Mutating a nanobody against bacterial thioredoxin

The target was a bacterial thioredoxin, a small protein that reduces disulfide bonds using a pair of active-site cysteines.

Target sequence: MAENVLEFTDANFQSEVLEASEPVLVDFWAPWCGPCKMMMPTIEEIASDYSGRVRVGKLNTDENPGIASASSISAIPTVKLYKGGQVVETFVGVTPKERFAASLDSQL

Starting nanobody sequence: EVQLVESGGGLVQPGRSLTLSCAASGFTITDYFMGWYRQAPGKQRELVAAIDSRMTGYADSVKGRFTISRDNAKNSIYLQMNSLRPEDTALYYCAAVSDSSDDFYWGQGTQVTVSS

Folding the sequences together gives this model.
Amino acid sequence: MAENVLEFTDANFQSEVLEASEPVLVDFWAPWCGPCKMMMPTIEEIASDYSGRVRVGKLNTDENPGIASASSISAIPTVKLYKGGQVVETFVGVTPKERFAASLDSQL
Amino acid sequence: EVQLVESGGGLVQPGRSLTLSCAASGFTITDYFMGWYRQAPGKQRELVAAIDSRMTGYADSVKGRFTISRDNAKNSIYLQMNSLRPEDTALYYCAAVSDSSDDFYWGQGTQVTVSS
């Protein structure tokens, strides 16, 4: 687990994501997903750059089917930006750091 | 020892094509997830394309223009880059991550310069 990248689960999603006061970027992934794993350095850089302003974490969709289903995850990688308990942006597929940064900056 | 060696970079005019190659040694690419990153001058590196046995993924900026592929017999991956633009100018890195650990491996990079 990279520095500053949290682990989100079915058990902690409500408190760590939906009830968070800051924006939360959630990386939906699975261990068998090559593009998901290849995107990890991008997620780590975002987490580092926005440390203290944005909560960044990963949710393993194989281990956490409840939240994956409730979030309507039909493809991975998918990243969702939460603010105030609501999804404010969804990124499907390989997404460059600059797209995450632009979206986060618009919400801060 | 894991090594990734990129080749195929060069100077090309806008609208032209290049094929990058990445030869892997010290491991079998079927046991790894593979991809291409790039880093333009003054910018952070970005994932461009990724491949495994089931799926590929592309950054939107290159979708429809770039194609990643793999050749297991040659233990190599490739990036076919068509319709090149000046903004594609970057150092292109081959990357691999183990399917059994999260260790990332990087090549030294091959330069692509798109300029008239």

The site centered on a target helix running through G34, P35, K37, M38, M39, P41 and E45, bordered by W32 and V94 in nearby loops. Residues are numbered sequentially along each chain, without an antibody numbering scheme. All structures and outcomes here were computer predictions, and none was tested by experiment.

In the starting nanobody, F33 of CDR1 lay against target W32, G34 and K37, while CDR2 covered the region around target P35. CDR3 met target K37 through V97, D102 and F104. The framework also took part: L47 rested on target M38, M39 and V94, Y37 and W106 touched target P41, and R45 formed a salt bridge with target E45. Each trial mutated the best nanobody so far, called the parent, and was judged against it.

Trial 1 made A50E+T56E, and predicted binding was greatly reduced. In the parent's CDR2, A50 sat against target P35 and M38, and T56 grazed P35. The variant could not be placed reliably on the target. A long, charged glutamate may have fitted poorly where alanine had met nonpolar side chains, although the two mutations were not tested apart. The starting design remained the parent.

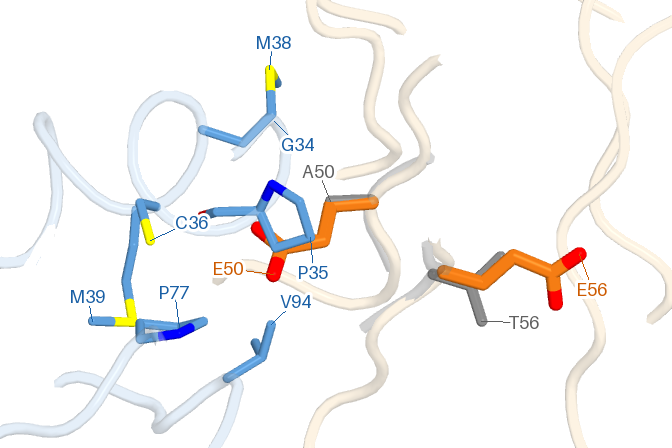
A50E+T56E is overlaid on the parent's pose, with old side chains in gray, new ones in orange and target residues, including P35, M38 and V94, in blue. Throughout, dashed lines are the polar contacts of just the one model drawn; the text goes by what most predictions agree on, which may be fewer bonds.

In trial 2, A95G+S98H was predicted to diminish binding sharply. These CDR3 positions had made only glancing contact, A95 with target M38 and S98 with target K37, and the variant had no dependable binding mode. Such light contacts did not explain the drop, though a change in the loop's shape was one possibility. Neither mutation was kept.

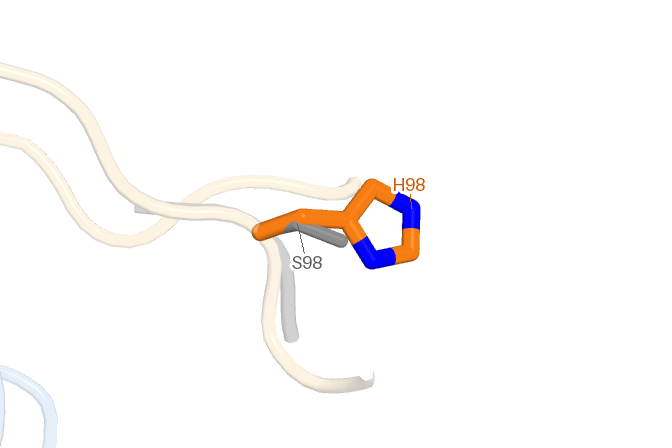
The nanobody mutation S98H is shown in close-up.

F33I+D102Y, in trial 3, also left predicted binding far lower. It removed the CDR1 ring that lay on target W32, G34 and K37, along with the CDR3 carboxylate that paired with K37. Both the shape and the charge around that lysine therefore changed, but without a trustworthy model of the complex, neither change could be singled out. The parent stayed the same.

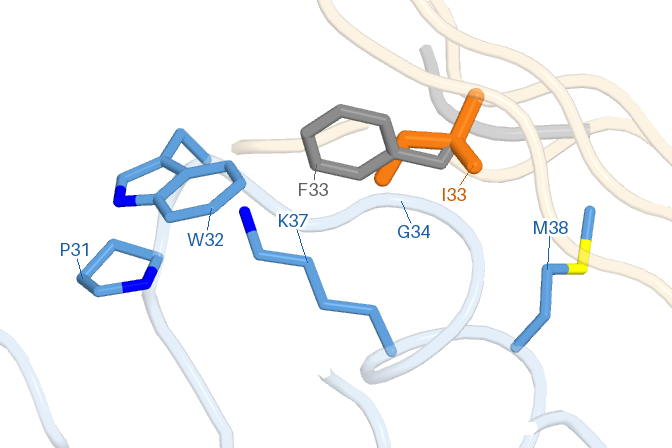
F33I is shown with target W32, G34, K37 and M38.

Trial 4 introduced A96L+V97A, which reduced predicted binding. In CDR3, A96 had made no lasting contact, and its replacement only brushed target M38. V97 had packed against target K37, whereas alanine just grazed K37 and M38. Elsewhere, the salt bridges from nanobody R45 and D102 disappeared, and F104 lost its contact with target K37. The spread of these losses suggested a shift in how the nanobody sat, and the pair was discarded.

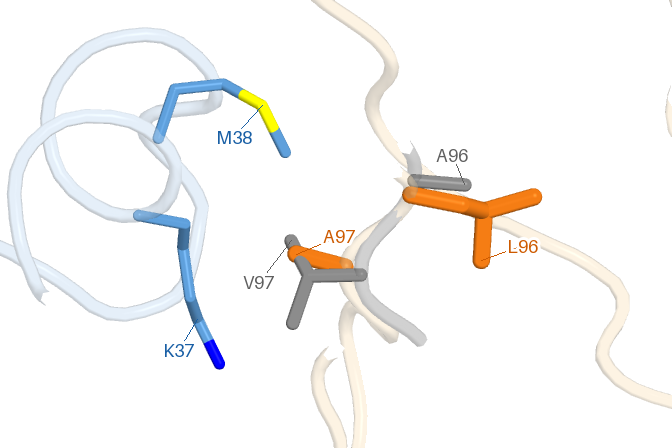
A96L and V97A appear beside target K37 and M38.

With F33Y+Y58M in trial 5, predicted binding was again reduced. Tyrosine added a hydroxyl to the CDR1 ring lying against target W32, G34 and K37, while methionine replaced a CDR2 residue that had only skimmed target V94. The variant's placement was uncertain. A hydroxyl is costly to bury without a hydrogen-bond partner, which may have mattered, but Y58M could also have contributed. The parent was retained.

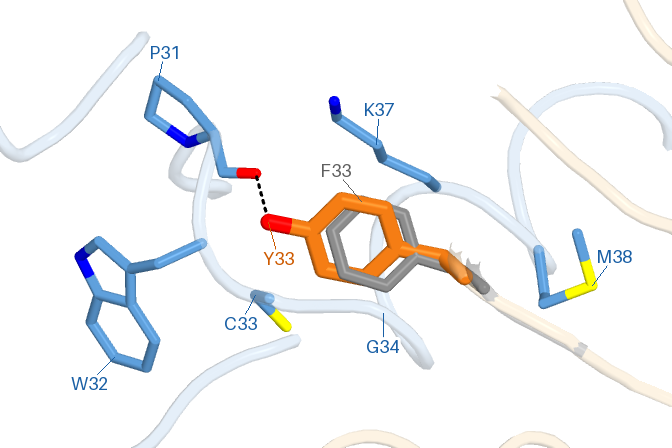
F33Y is drawn among target W32, C33, G34 and K37.

Trial 6 made G57A+D99E, and predicted binding improved. In CDR2, G57 had scarcely reached target P35 and V94, but alanine settled against P35. In CDR3, position 99 went from a faint contact with target K37 to a backbone hydrogen bond with it. Nanobody Y37 lost its packing on target P41, as did M55 on target C33. A methyl group against the proline ring and a better-placed CDR3 could each have outweighed those losses. This variant became the parent.

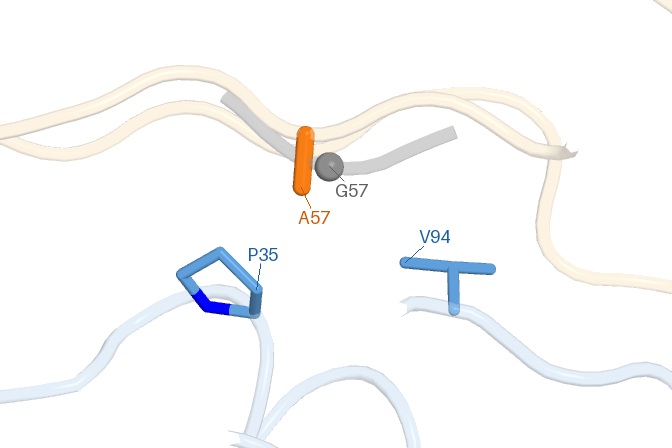
G57A is shown next to target P35 and V94.

On that new parent, trial 7 tested F33V+V97W and gave a large reduction in predicted binding. Nanobody F33 and V97 had both packed against target K37, and the mutations shrank the first while greatly enlarging the second. No convincing complex emerged. An aromatic ring in CDR3 apparently could not stand in for the one removed from CDR1, and both mutations were dropped.

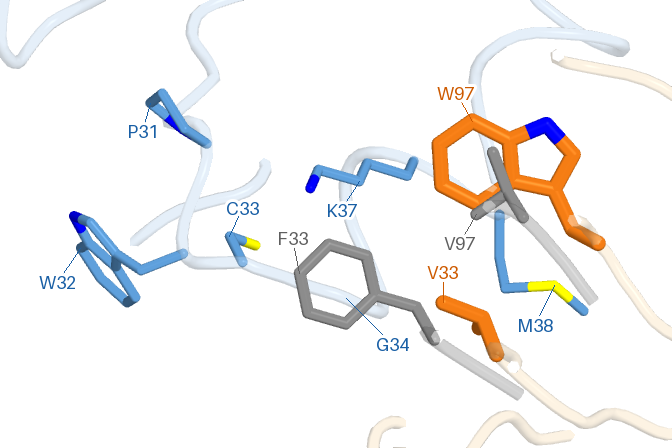
F33V and V97W appear with target W32, G34, K37 and M38.

Trial 8, R54F+D102G, was predicted to diminish binding severely. In the parent, R54 of CDR2 lay against target W32, and D102 of CDR3 formed its salt bridge with target K37. The variant had no well-defined position on the target. A rigid ring at 54 or the added flexibility of glycine at 102 might have been responsible, but the contacts did not settle the cause. The parent was unchanged.

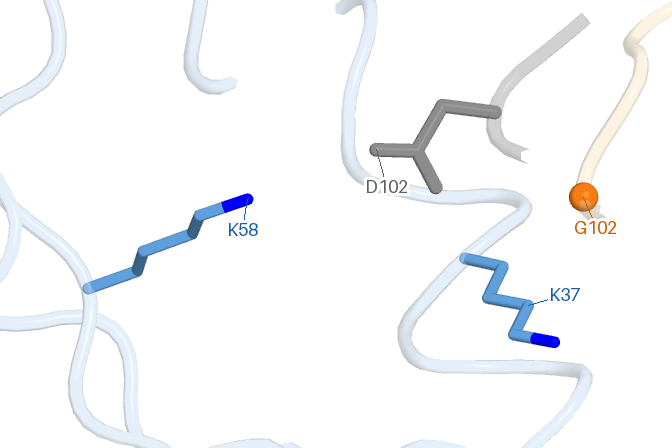
D102G is shown with target K37 and K58.

G35I+R54Y followed in trial 9, and predicted binding fell steeply. Nanobody G35, in CDR1, had been just within reach of target M38, so a branched isoleucine may have crowded that methionine. Tyrosine again put an aromatic ring in place of the arginine that met target W32. The modelled complex was too uncertain to distinguish these explanations, and the variant was set aside.

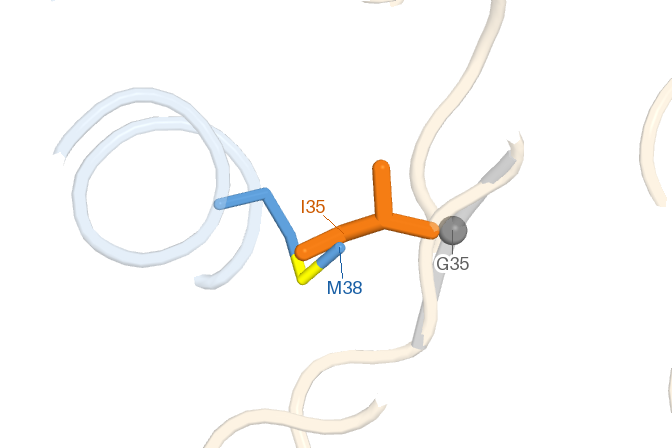
G35I is overlaid on the parent's pose near target M38.

In trial 10, S53D+S98A was predicted to boost binding. Position 53 in CDR2 made no consistent target contact as either serine or aspartate. In CDR3, S98 had only grazed target K37, whereas A98 formed a backbone hydrogen bond with it. Nanobody Y37 regained target P41, and new packing joined nanobody F33 to target C33 and nanobody E46 to target P96. The benefit may have come through loop conformation, with the share of each mutation unknown. Both were carried forward.

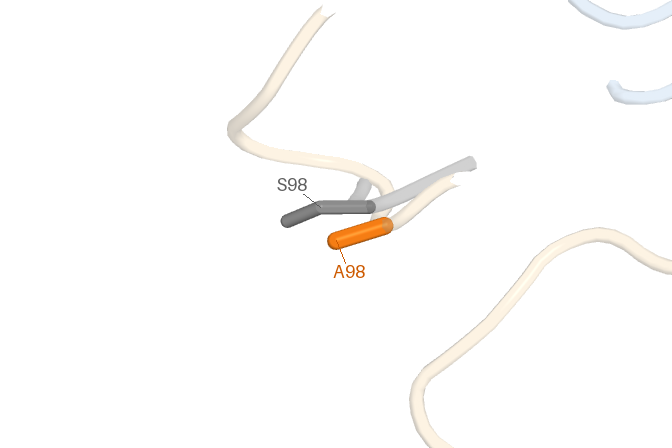
The nanobody mutation S98A is seen in close-up.

Trial 11 added A50S+S101G, and predicted binding improved further. In CDR2, serine kept alanine's packing against target M38 but gave up that against P35. In CDR3, glycine preserved the backbone hydrogen bond from position 101 to target K37. Nanobody F33 gained contact with target M38, and F104 with target K37, while nanobody E46 and D52 lost their packing on target P96 and G34, respectively. These small substitutions may have let the aromatic rings sit closer to the helix. The variant became the parent.

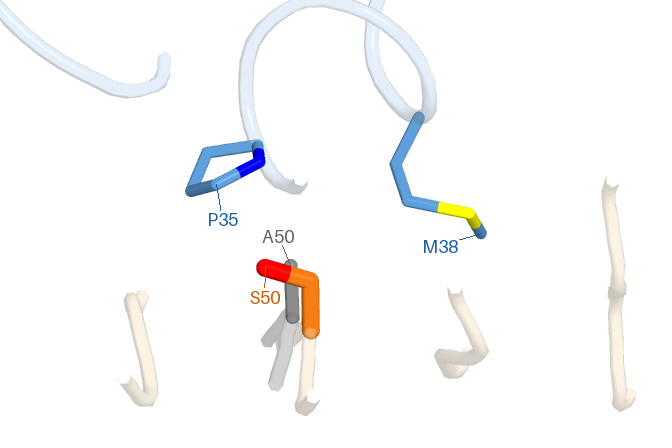
A50S is drawn beside target P35 and M38.

F33I+A57G, in trial 12, reduced predicted binding. Isoleucine still reached target G34, K37 and M38, as phenylalanine had, but glycine at 57 retained only a trace of the contact with target P35. Although nanobody Y37 gained packing on target M38, target K37 lost its packing with V97 and F104 and its salt bridge with D102. The result was consistent with a role for the ring at 33, the methyl at 57, or both, and the parent kept them.

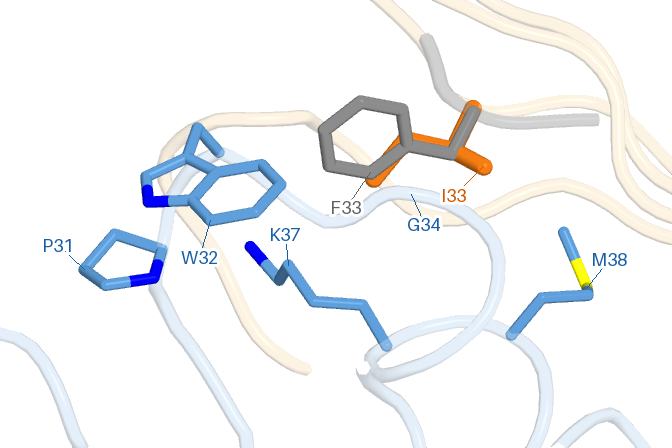
F33I appears among target W32, G34, K37 and M38.

Trial 13 made V97Y+F104D, and predicted binding was greatly reduced. Both positions lay in CDR3, where V97 had touched target K37 and F104 had spanned target K37, M38 and P41. The variant found no reliable placement. Aspartate was probably a poor match for that largely nonpolar surface, and tyrosine may have been too bulky for valine's place. Neither was kept.

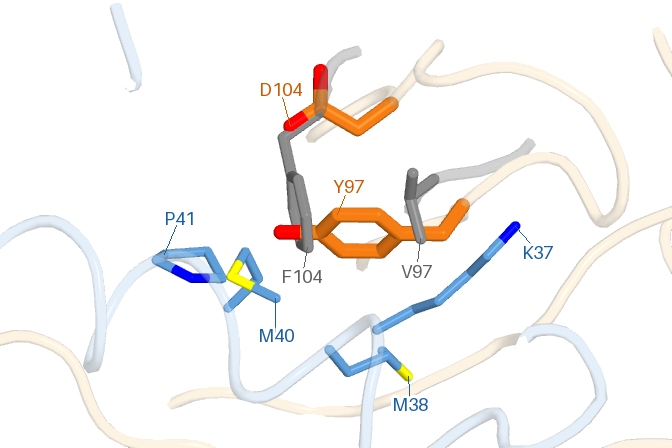
V97Y and F104D are shown with target K37, M38, M40 and P41.

After Y58K+D102S in trial 14, predicted binding was essentially unchanged. Lysine at CDR2 position 58 skimmed target V94, much as tyrosine had. Serine at 102 gave up the salt bridge with target K37, which also lost its contacts with nanobody V97, A98 and F104. The contacts did not explain why this cost so little. The salt bridge appeared dispensable, at least alongside Y58K, but with no gain the parent stayed in place.

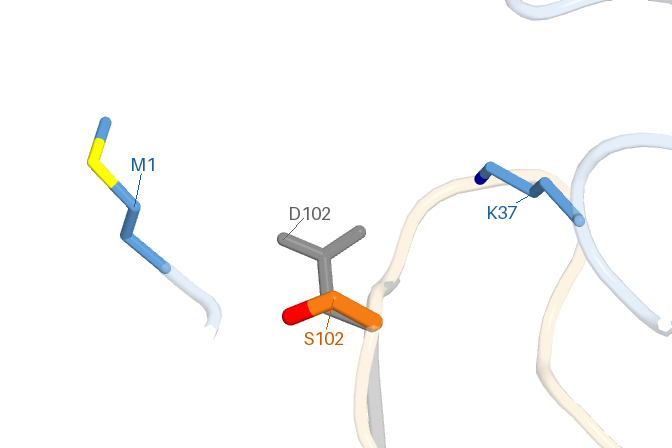
D102S is drawn with target M1 and K37.

Trial 15 tested R54L+G101K and likewise left predicted binding about the same. Leucine lay against target W32 as arginine had, suggesting that an aliphatic chain could serve there without a positive charge. Lysine at 101 maintained the backbone hydrogen bond to target K37. Nanobody E99 gained contact with target P31, while A98 lost its hydrogen bond to target K37 and F104 its packing there. The mutations were not adopted.

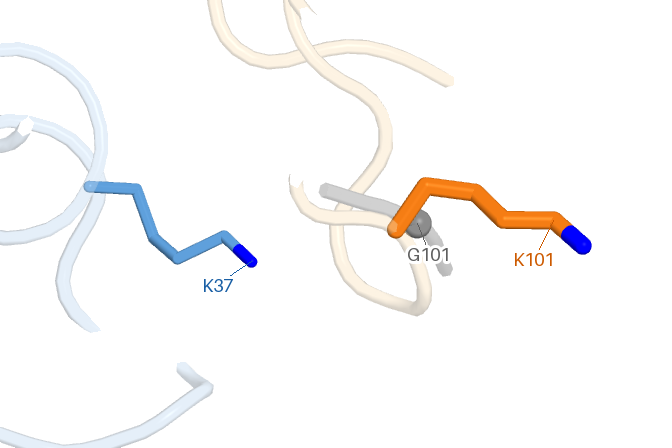
G101K is shown beside target K37.

In trial 16, S50A+A98S was predicted to diminish binding strongly. The parent's S50 had rested on target M38, and A98 had made a backbone hydrogen bond with target K37, but the variant could not be positioned with confidence. Both mutations restored starting residues, so the contacts alone did not account for such a large drop. Their effect may have depended on changes acquired since, such as S53D and S101G. The parent was retained.

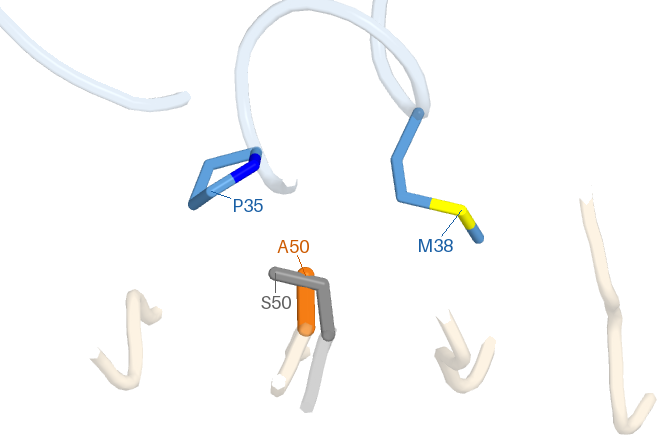
S50A appears next to target P35 and M38.

Trial 17 introduced G35D+G101E, and predicted binding was far lower. Nanobody G35 had lightly touched target M38, and G101 had made a backbone hydrogen bond with target K37. No dependable complex was obtained. Because position 101 had accommodated serine and lysine, a charged group near target M38 was the likelier problem, although glutamate at 101 could not be ruled out. The pair was discarded.

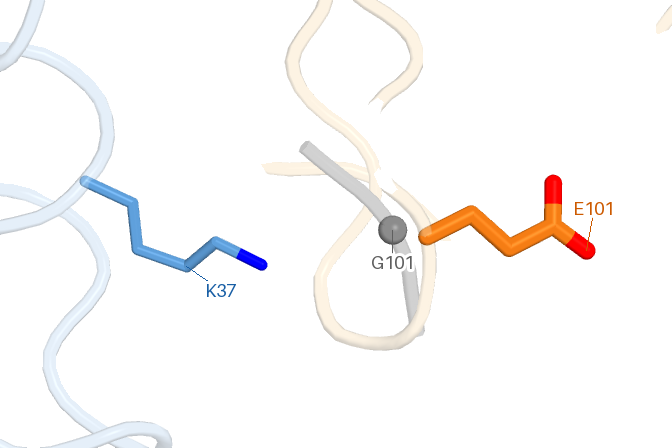
G101E is overlaid on the parent's pose near target K37.

The best design overall was the one from trial 11, carrying A50S+S53D+G57A+S98A+D99E+S101G. Its predicted binding was greatly improved over the start, and its interface was modelled with confidence.

Final nanobody sequence: EVQLVESGGGLVQPGRSLTLSCAASGFTITDYFMGWYRQAPGKQRELVASIDDRMTAYADSVKGRFTISRDNAKNSIYLQMNSLRPEDTALYYCAAVAESGDDFYWGQGTQVTVSS

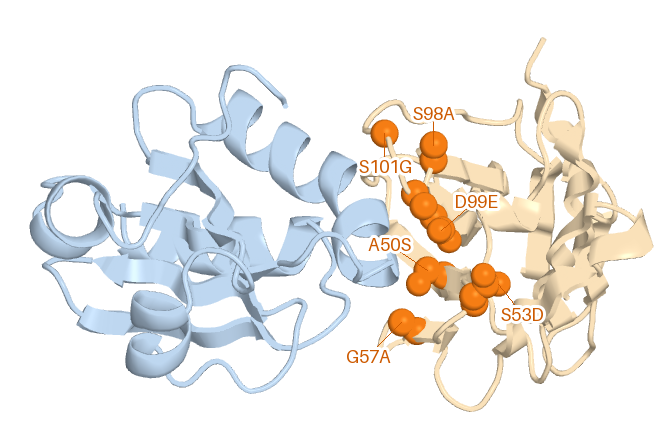
The final complex is shown with the target in pale blue, the nanobody in pale orange and the side chains that differ from the start as orange spheres.

Against this thioredoxin, the predictions favored close, mostly nonpolar packing around target P35, K37, M38 and P41. Nanobody F33 and F104 supplied aromatic rings against K37 and M38, with a compact valine at 97 beside the lysine. The framework, which was never mutated, added hydrophobic contacts from L47 and W106, hydrogen bonds from Y37 to the backbone of target M38 and to target T42, and the salt bridge from R45 to target E45.

Around that core, the predictions favored small nanobody side chains: glycine at 35 and serine at 50 near target M38, and alanine at 57 alongside M55 on target P35. They also favored a CDR3 that formed backbone hydrogen bonds with target K37 through A98, E99 and G101. Arginine or leucine at nanobody position 54 could cover target W32, and the salt bridge from D102 was not always needed.

The changes to avoid, by these predictions, were acidic residues at nanobody positions 35, 50 and 104, added bulk at 35, aromatic rings at 54 or 97, and replacement of F33. Every trial paired its mutations, so each of these preferences remained an inference rather than an isolated effect.